# Redesigning a minibinder against an OmpR/PhoB-type domain

The starting design was a 68-residue minibinder that laid three strands and their neighbouring loops against a largely helical face of its target, an OmpR/PhoB-type domain-containing protein. All structures and outcomes here were computed by a prediction model, and none was measured.

Target sequence: MLFAYLLTKKYGIRRNTIVRHRNGTWNIGYTFFNPVSGKLRCEEKTVSLPAQQLKIFQWLLEDENHRIEKIVLQETFWAGSFTGYNSMTGSINRLRNYLNEVGCDFTVSTEKGSDWYELVVKEK

Starting binder: MELLTKEEAIKKAKELAKKYGAEDDELQPTEEDDQLIYQIDKPEPVDIFVNSVDGGYQVVVSGDDDQQ

Predicted structure:
Amino acid sequence: MLFAYLLTKKYGIRRNTIVRHRNGTWNIGYTFFNPVSGKLRCEEKTVSLPAQQLKIFQWLLEDENHRIEKIVLQETFWAGSFTGYNSMTGSINRLRNYLNEVGCDFTVSTEKGSDWYELVVKEK
Amino acid sequence: MELLTKEEAIKKAKELAKKYGAEDDELQPTEEDDQLIYQIDKPEPVDIFVNSVDGGYQVVVSGDDDQQ
Repeated sequence: MLFAYLLTKKYGIRRNTIVRHRNGTWNIGYTFFNPVSGKLRCEEKTVSLPAQQLKIFQWLLEDENHRIEKIVLQETFWAGSFTGYNSMTGSINRLRNYLNEVGCDFTVSTEKGSDWYELVVKEK
Repeated sequence: MELLTKEEAIKKAKELAKKYGAEDDELQPTEEDDQLIYQIDKPEPVDIFVNSVDGGYQVVVSGDDDQQ
């Protein structure tokens, strides 16, 4: 309770904000992320992102709209792969699972037929 | 090579998941884009896909990059 109030007042951190700090770390809502270590932290939970999910998450965060075009993602990591679509969907779902495990209020969203994966705040 | 019914593909995917060491909660798939995804975490990450294709379903296992 007091934790969230202080973060909001001092740093502008809210459940639905993405804040990049001067030292290169992030708050994704109340979840702290260090891209160098690959670690996510929220309250007492810590999760380490494997290398691929770390790269994808960093791309989502650094994009102006916090999104990745599916075809571009697929060609970036799985160019020429017969199973590249599956590898992409599997990797995105693993990222979702890591975010959920640490208790992050954001997830990676898409819709059937959409060209994009997007980092969005979860509905309550 | 014959394609599977949806029920046959799900049964095959669960058998493979158990072979790779899936726990009970890992036998519950995620559904996305007409695809079922079973993800086994330990001892190493393995993904098993049930894909809808023309004429039926197929099961694909992906645990590594394998472009070549």

On the binder's first strand, Thr30 hydrogen-bonded to target Asn93, and Glu32 formed a salt bridge with target Arg96. The second strand set Gln35, Ile37 and Gln39 along the target helix from Asn86 to Asn97. On the third, Phe49 rested against target Asn86 and Gly90. Target Arg94 was held by binder Asp41 and Asp47 and by the backbones of binder Ile40 and Val46.

## 1. Q39N

With Q39N installed, the design was predicted to be a better binder than the start. Like glutamine, the asparagine on the second strand hydrogen-bonded to target Asn93, Asn97 and the Gly90 backbone, and lay against Arg94. Packing against target Asn93 passed from this position to binder Ile37. An amide shorter by one methylene may have made the same bonds with less flexibility to give up. The change was carried forward.

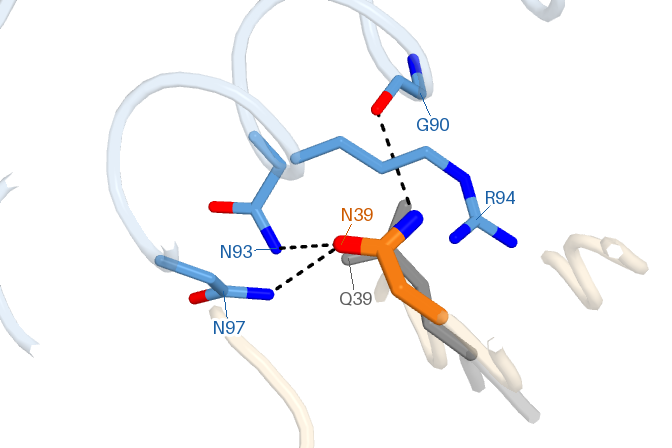
Q39N, with the old side chain in gray, the new one in orange, and target Gly90, Asn93, Arg94 and Asn97 in blue. Dashes in these pictures mark polar contacts in a single prediction; only those that persist from model to model count as bonds in the text.

## 2. T30G

When T30G was introduced, the model showed tighter binding. Thr30 had bonded to and rested against target Asn93, which glycine only grazed. Further along the first strand, binder Glu32 gained contact with target Thr89 and Tyr117, including a hydrogen bond to the tyrosine, while binder Asp33 lost its salt bridge to target Lys70. Removing the side chain perhaps let the strand settle more favorably. Q39N/T30G became the running best.

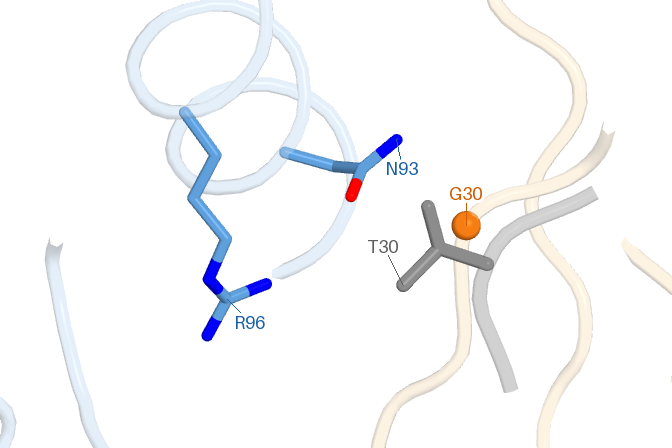
T30G beside target Asn93 and Arg96.

## 3. Q67N

With Q67N in place, the binder appeared in the prediction to roughly match the running best. Gln67, near the binder's C-terminus, had touched target Ser81 in the starting design but by now had no lasting contact. Asparagine found none either, which probably explained the indifference. The change was not kept.

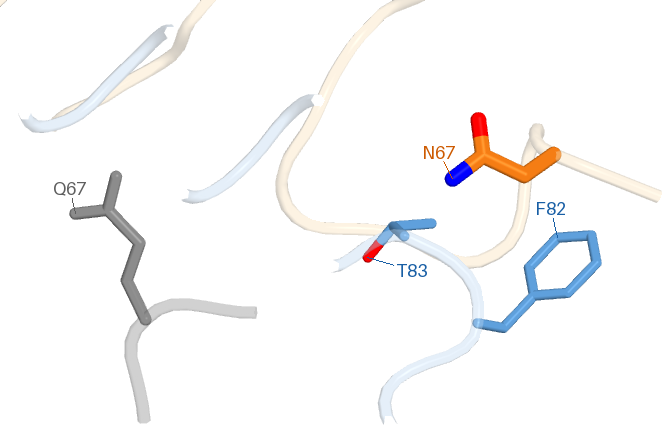
Q67N near target Phe82 and Thr83, with the old binder laid onto the new pose.

## 4. E32R

As a result of E32R, much of the predicted affinity was lost. Glu32 on the first strand had formed salt bridges with target Lys70 and Arg96, touched Thr89 and Thr110, and hydrogen-bonded to Tyr117. The arginine variant could not be placed reliably. A long, positive side chain between positive target residues was the likely cause.

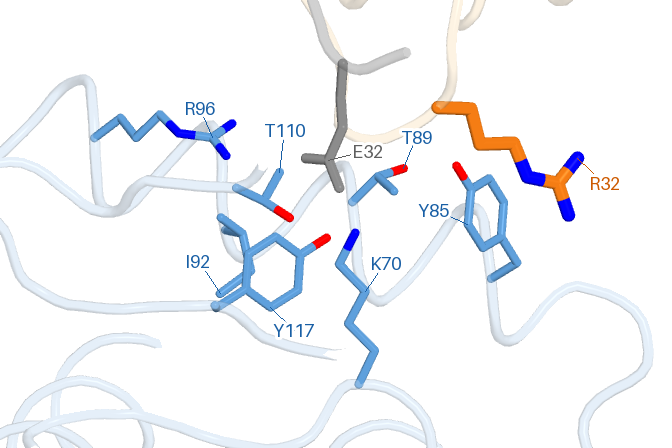
E32R laid onto the earlier design's pose, among target residues including Lys70, Thr89, Arg96 and Tyr117.

## 5. I37V

The binder bearing I37V was predicted to stick far less well than the running best. Ile37, on the second strand, had nestled against target Thr89 and Asn93, and with valine no dependable complex emerged. Valine keeps the branching and lacks only one carbon, which suggested that the full reach of isoleucine mattered.

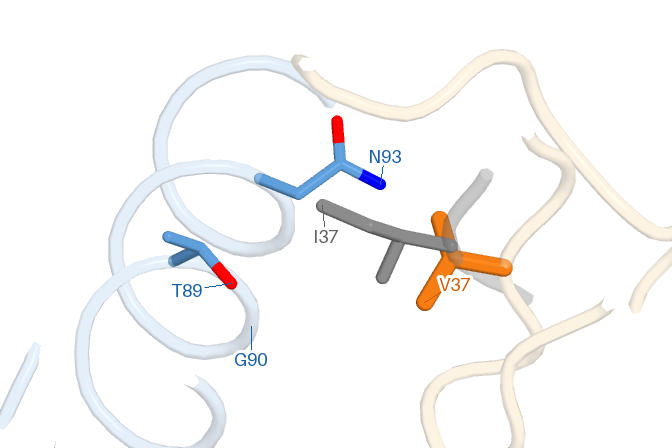
I37V facing target Thr89, Gly90 and Asn93.

## 6. N39F

Once N39F was installed, the design proved a far inferior binder in the model. Asn39 had hydrogen-bonded to target Gly90, Asn93 and Asn97, whereas the variant had no convincing binding mode. A phenyl ring cannot replace the donor and acceptor of an amide, and its bulk may also have crowded the helix.

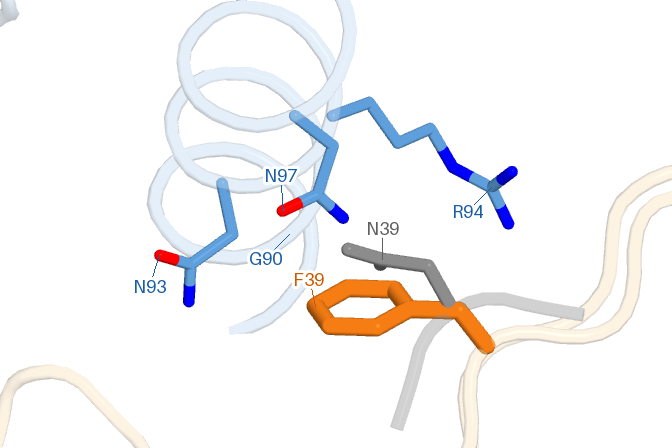
N39F beside target Gly90, Asn93, Arg94 and Asn97.

## 7. I37A

Introducing I37A gave much looser predicted binding. Only a methyl group remained where isoleucine had met target Thr89 and Asn93, and the binder's placement became uncertain. As with valine, a smaller side chain probably left this part of the interface underfilled.

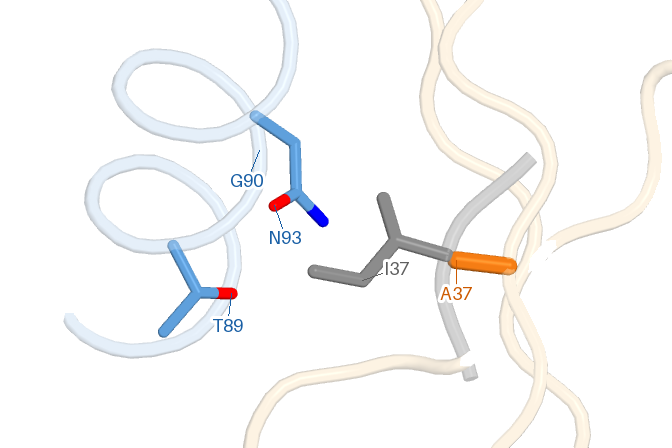
I37A opposite target Thr89, Gly90 and Asn93.

## 8. F49N

With F49N in place, the modelled binder underperformed the running best. The ring on the third strand had covered target Asn86 and Gly90. Asparagine stayed against target Asn86 and hydrogen-bonded to it and to Thr89, leaving Gly90 to binder Asp47. Binder Gln35 and Asn51 also gained contacts, while binder Asp33 parted from target Lys112. The new polar bonds apparently could not replace a broad ring lying over the helix surface that glycine leaves exposed.

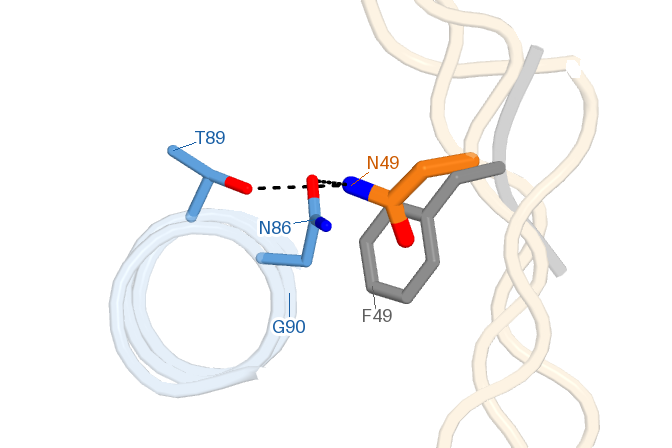
F49N with target Asn86, Thr89 and Gly90.

## 9. D41L

D41L brought a large loss of computed affinity. Asp41, in the loop after the binder's second strand, had formed a salt bridge with target Arg94. With leucine, the model found no trustworthy arrangement. Binder Asp47 was still available, so its charge alone seemed insufficient to hold the arginine, at least with a hydrophobic group nearby.

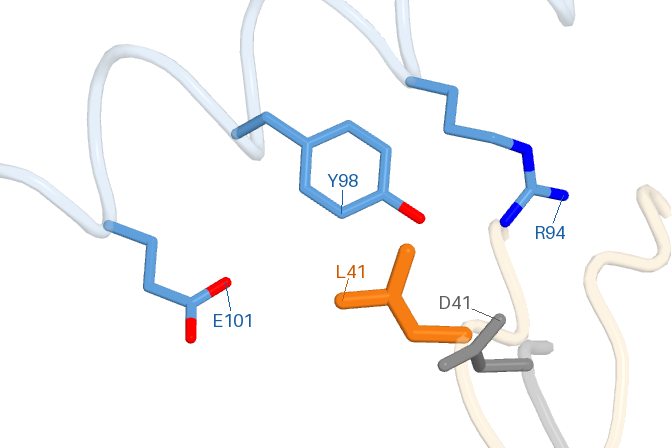
D41L near target Arg94, Tyr98 and Glu101.

## 10. N39L

The binder carrying N39L was expected to hold the target far more weakly than the running best. Leucine resembles asparagine in shape but cannot make its hydrogen bonds to target Gly90, Asn93 and Asn97, and the complex was no longer well defined. This pointed to lost polarity, more than bulk, as the problem shared with phenylalanine.

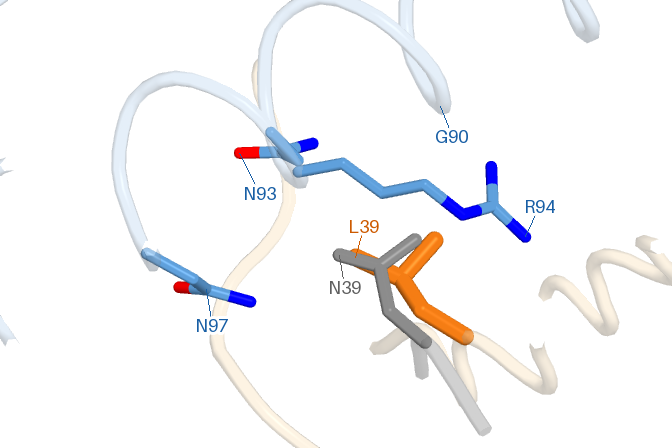
N39L facing target Gly90, Asn93, Arg94 and Asn97.

## 11. F49S

With F49S installed, the design came out as an inferior binder in the prediction. Where phenylalanine had spanned target Asn86 and Gly90, serine hardly reached Asn86. Binder Gln35 and Asp47 picked up contact with target Thr89 and Gly90, respectively, and binder Asp33 lost its hydrogen bond to target Tyr85. Again, the neighbours seemed unable to make up for the missing ring.

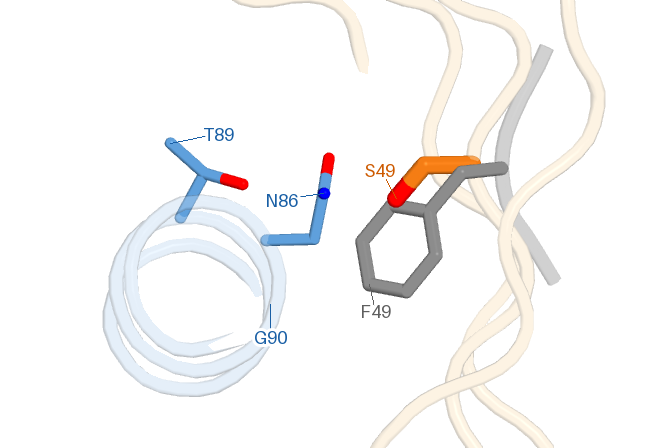
F49S beside target Asn86, Thr89 and Gly90.

## 12. N39I

When N39I went in, modelled binding became much looser. Isoleucine offered no hydrogen-bonding group to target Gly90, Asn93 or Asn97, and no reliable pose was found. Although it generally suits strands, it fared like the other hydrophobic replacements, strengthening the inference that this site needed a polar side chain.

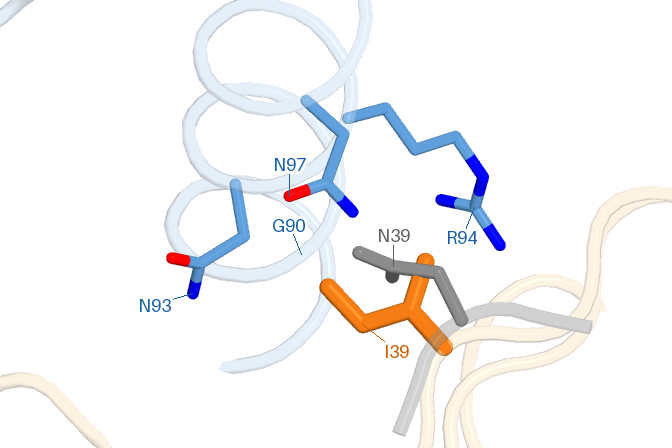
N39I with target Gly90, Asn93, Arg94 and Asn97.

## 13. D66Q

With D66Q in place, predicted binding looked about level with the running best. Asp66 in the binder's tail had hydrogen-bonded to target Thr83 and Ser87, while glutamine made no persistent contact. Those peripheral bonds apparently added little, perhaps because ordering a flexible tail has its own cost. Asp66 was retained.

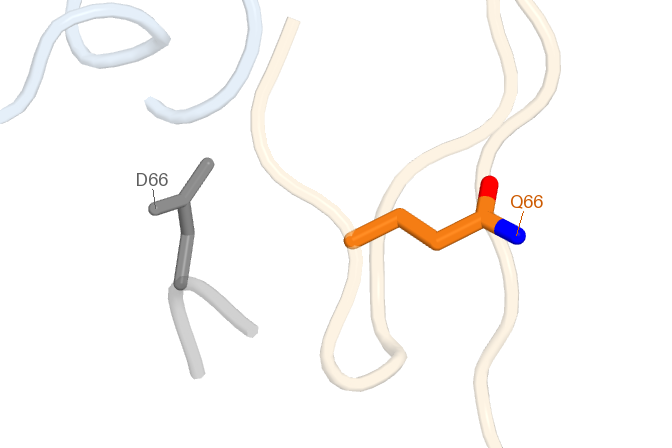
D66Q, with the old binder laid onto the new pose and no target residue close enough to draw.

## 14. E31W

As a result of E31W, computed affinity fell steeply. Glutamate and tryptophan at this first-strand position both only skimmed target Asn93 and Arg96. Binder Asp33 lost its hydrogen bond to target Tyr85, but the contacts did not explain so large a drop.

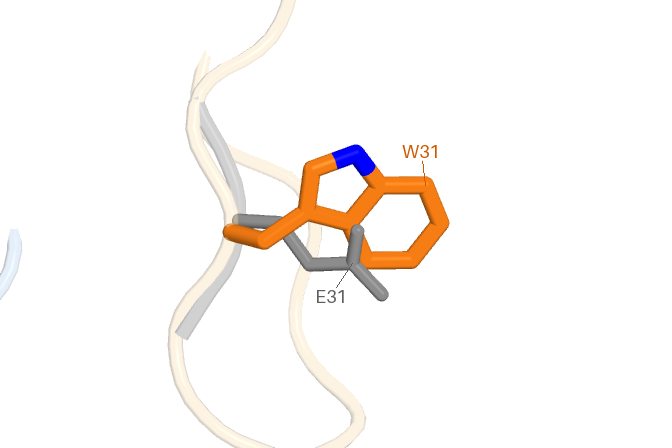
E31W, with no target residue near enough to be shown.

## 15. D66M

The binder bearing D66M was predicted to stick about as well as the running best. Methionine gave up the aspartate's bonds to target Thr83 and Ser87 and found no stable partner. As with glutamine, this suggested that the position contributed little, and the change was not kept.

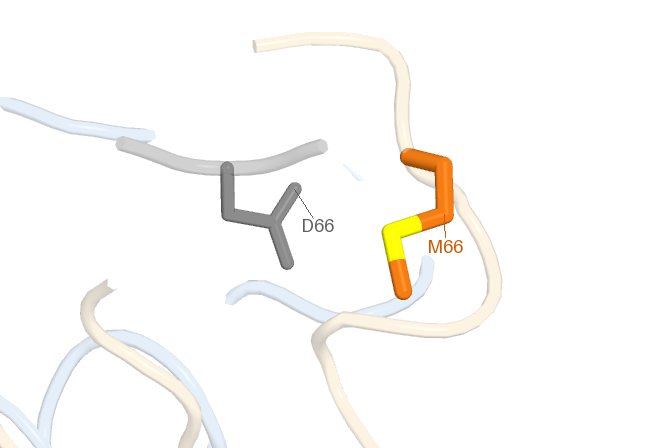
D66M, with the old binder overlaid on the new pose and no target residue within drawing range.

## 16. F49V

Installing F49V made for a far inferior binder in the model. Valine still touched target Asn86 but no longer covered Gly90, while binder Gln35 gained contact with target Thr89. The result fitted a need for the ring's broad surface, though the contacts did not show why valine cost more than asparagine or serine.

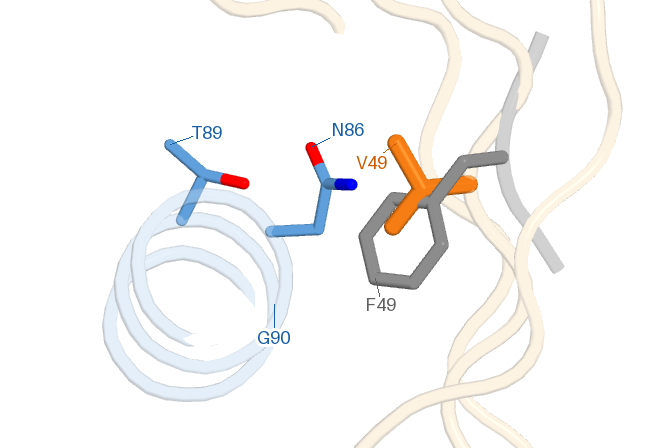
F49V opposite target Asn86, Thr89 and Gly90.

## 17. E32L

On introducing E32L, the prediction showed tighter binding. Glutamate's salt bridges to target Lys70 and Arg96 and its hydrogen bond to Tyr117 disappeared, and leucine settled among target Thr89, Ile92, Arg96 and Tyr117. Despite the nearby charges, this patch apparently offered enough nonpolar surface to reward a hydrophobic side chain.

The neighbours adjusted too. The backbone of binder Glu31 gained a hydrogen bond to target Arg96. Binder Asp33 recovered its salt bridge with target Lys70 and traded its hydrogen bond to target Tyr85 for packing, while both it and binder Asp34 let go of target Lys112. Q39N/T30G/E32L became the running best.

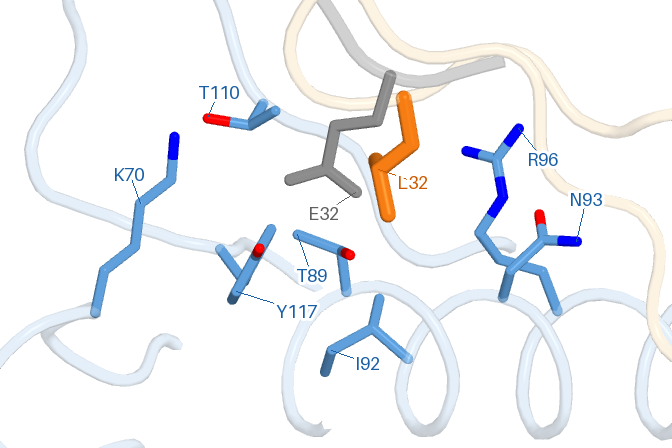
E32L among target residues including Lys70, Thr89, Ile92, Arg96 and Tyr117.

## 18. E31D

With E31D in place, the binder was predicted to fall far short of the running best. Glu31 had bonded to target Arg96 through its backbone. Aspartate instead formed a salt bridge with that arginine, touched target Thr110 and hydrogen-bonded to target Tyr117. The pose shifted, bringing binder Gln28 to target Asn93 and Asn97 and moving binder Leu32 off target Thr89, Ile92 and Arg96 onto Tyr85. Displacing the leucine probably cost more than the new polar contacts returned.

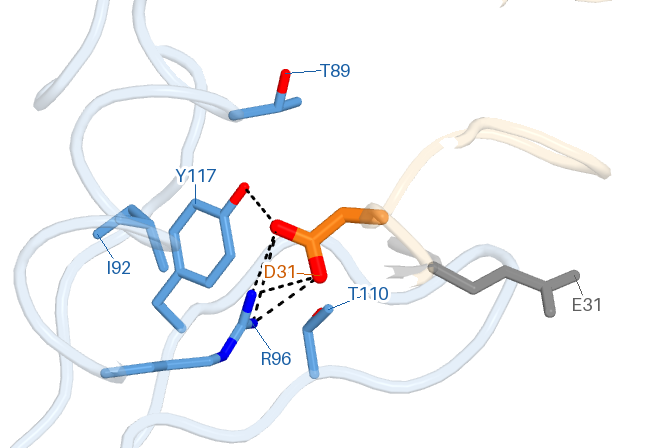
E31D near target Thr89, Ile92, Arg96, Thr110 and Tyr117, with the old binder laid onto the new pose.

## 19. L32D

Following L32D, predicted affinity was lost. Aspartate stayed against target Thr89 and Tyr117, adding a salt bridge to Arg96 and a hydrogen bond to the tyrosine, but it did not pack against target Ile92. Binder Asp33 left target Lys70, Tyr85 and Thr89 and, with binder Asp34, returned to target Lys112. An acid seemed tolerable here but less useful than leucine's nonpolar fit, and Leu32 stayed.

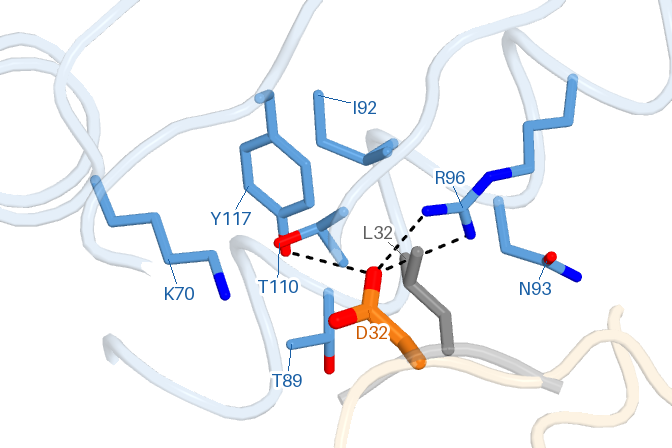
L32D among target residues including Thr89, Ile92, Arg96 and Tyr117.

## The final design

The best design overall carried Q39N/T30G/E32L. It was predicted to bind far better than the start, with a confidently modelled interface.

Final binder: MELLTKEEAIKKAKELAKKYGAEDDELQPGELDDQLIYNIDKPEPVDIFVNSVDGGYQVVVSGDDDQQ

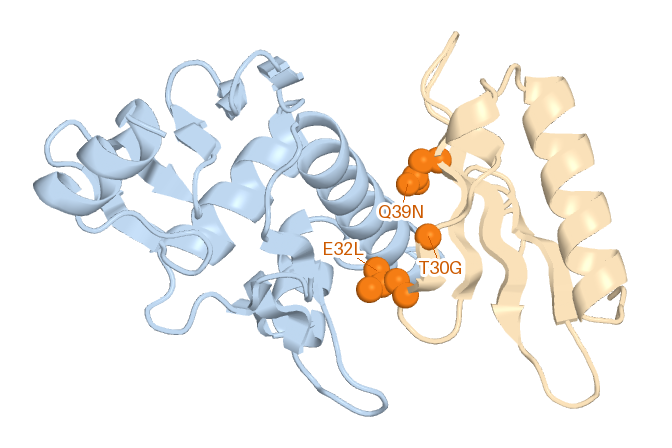
The whole final complex, with the target in pale blue, the binder in pale orange and the side chains that differ from the start as orange spheres.

## What this target wants from a binder

The predictions favored strands whose side chains closely matched the target helix. At binder position 39 they preferred a short amide, asparagine, bonding to target Gly90, Asn93 and Asn97. They also favored keeping Asp41, which joined binder Asp47 around target Arg94. The preferred nonpolar contacts came from binder Leu32 against target Thr89, Ile92, Arg96 and Tyr117, binder Ile37 against target Thr89 and Asn93, and binder Phe49 over target Asn86 and Gly90. Glycine did better than threonine at binder position 30, while the changes tried at tail positions 66 and 67 made little difference.

On the binder, the predictions argued against hydrophobic residues at 39, leucine at 41, smaller side chains at 37 or 49, and arginine at 32. They also favored leaving Glu31 alone, since both tryptophan and aspartate were costly. Extra hydrogen bonds and salt bridges did not improve predicted binding when they came at the expense of the packing made by binder Leu32 or Phe49.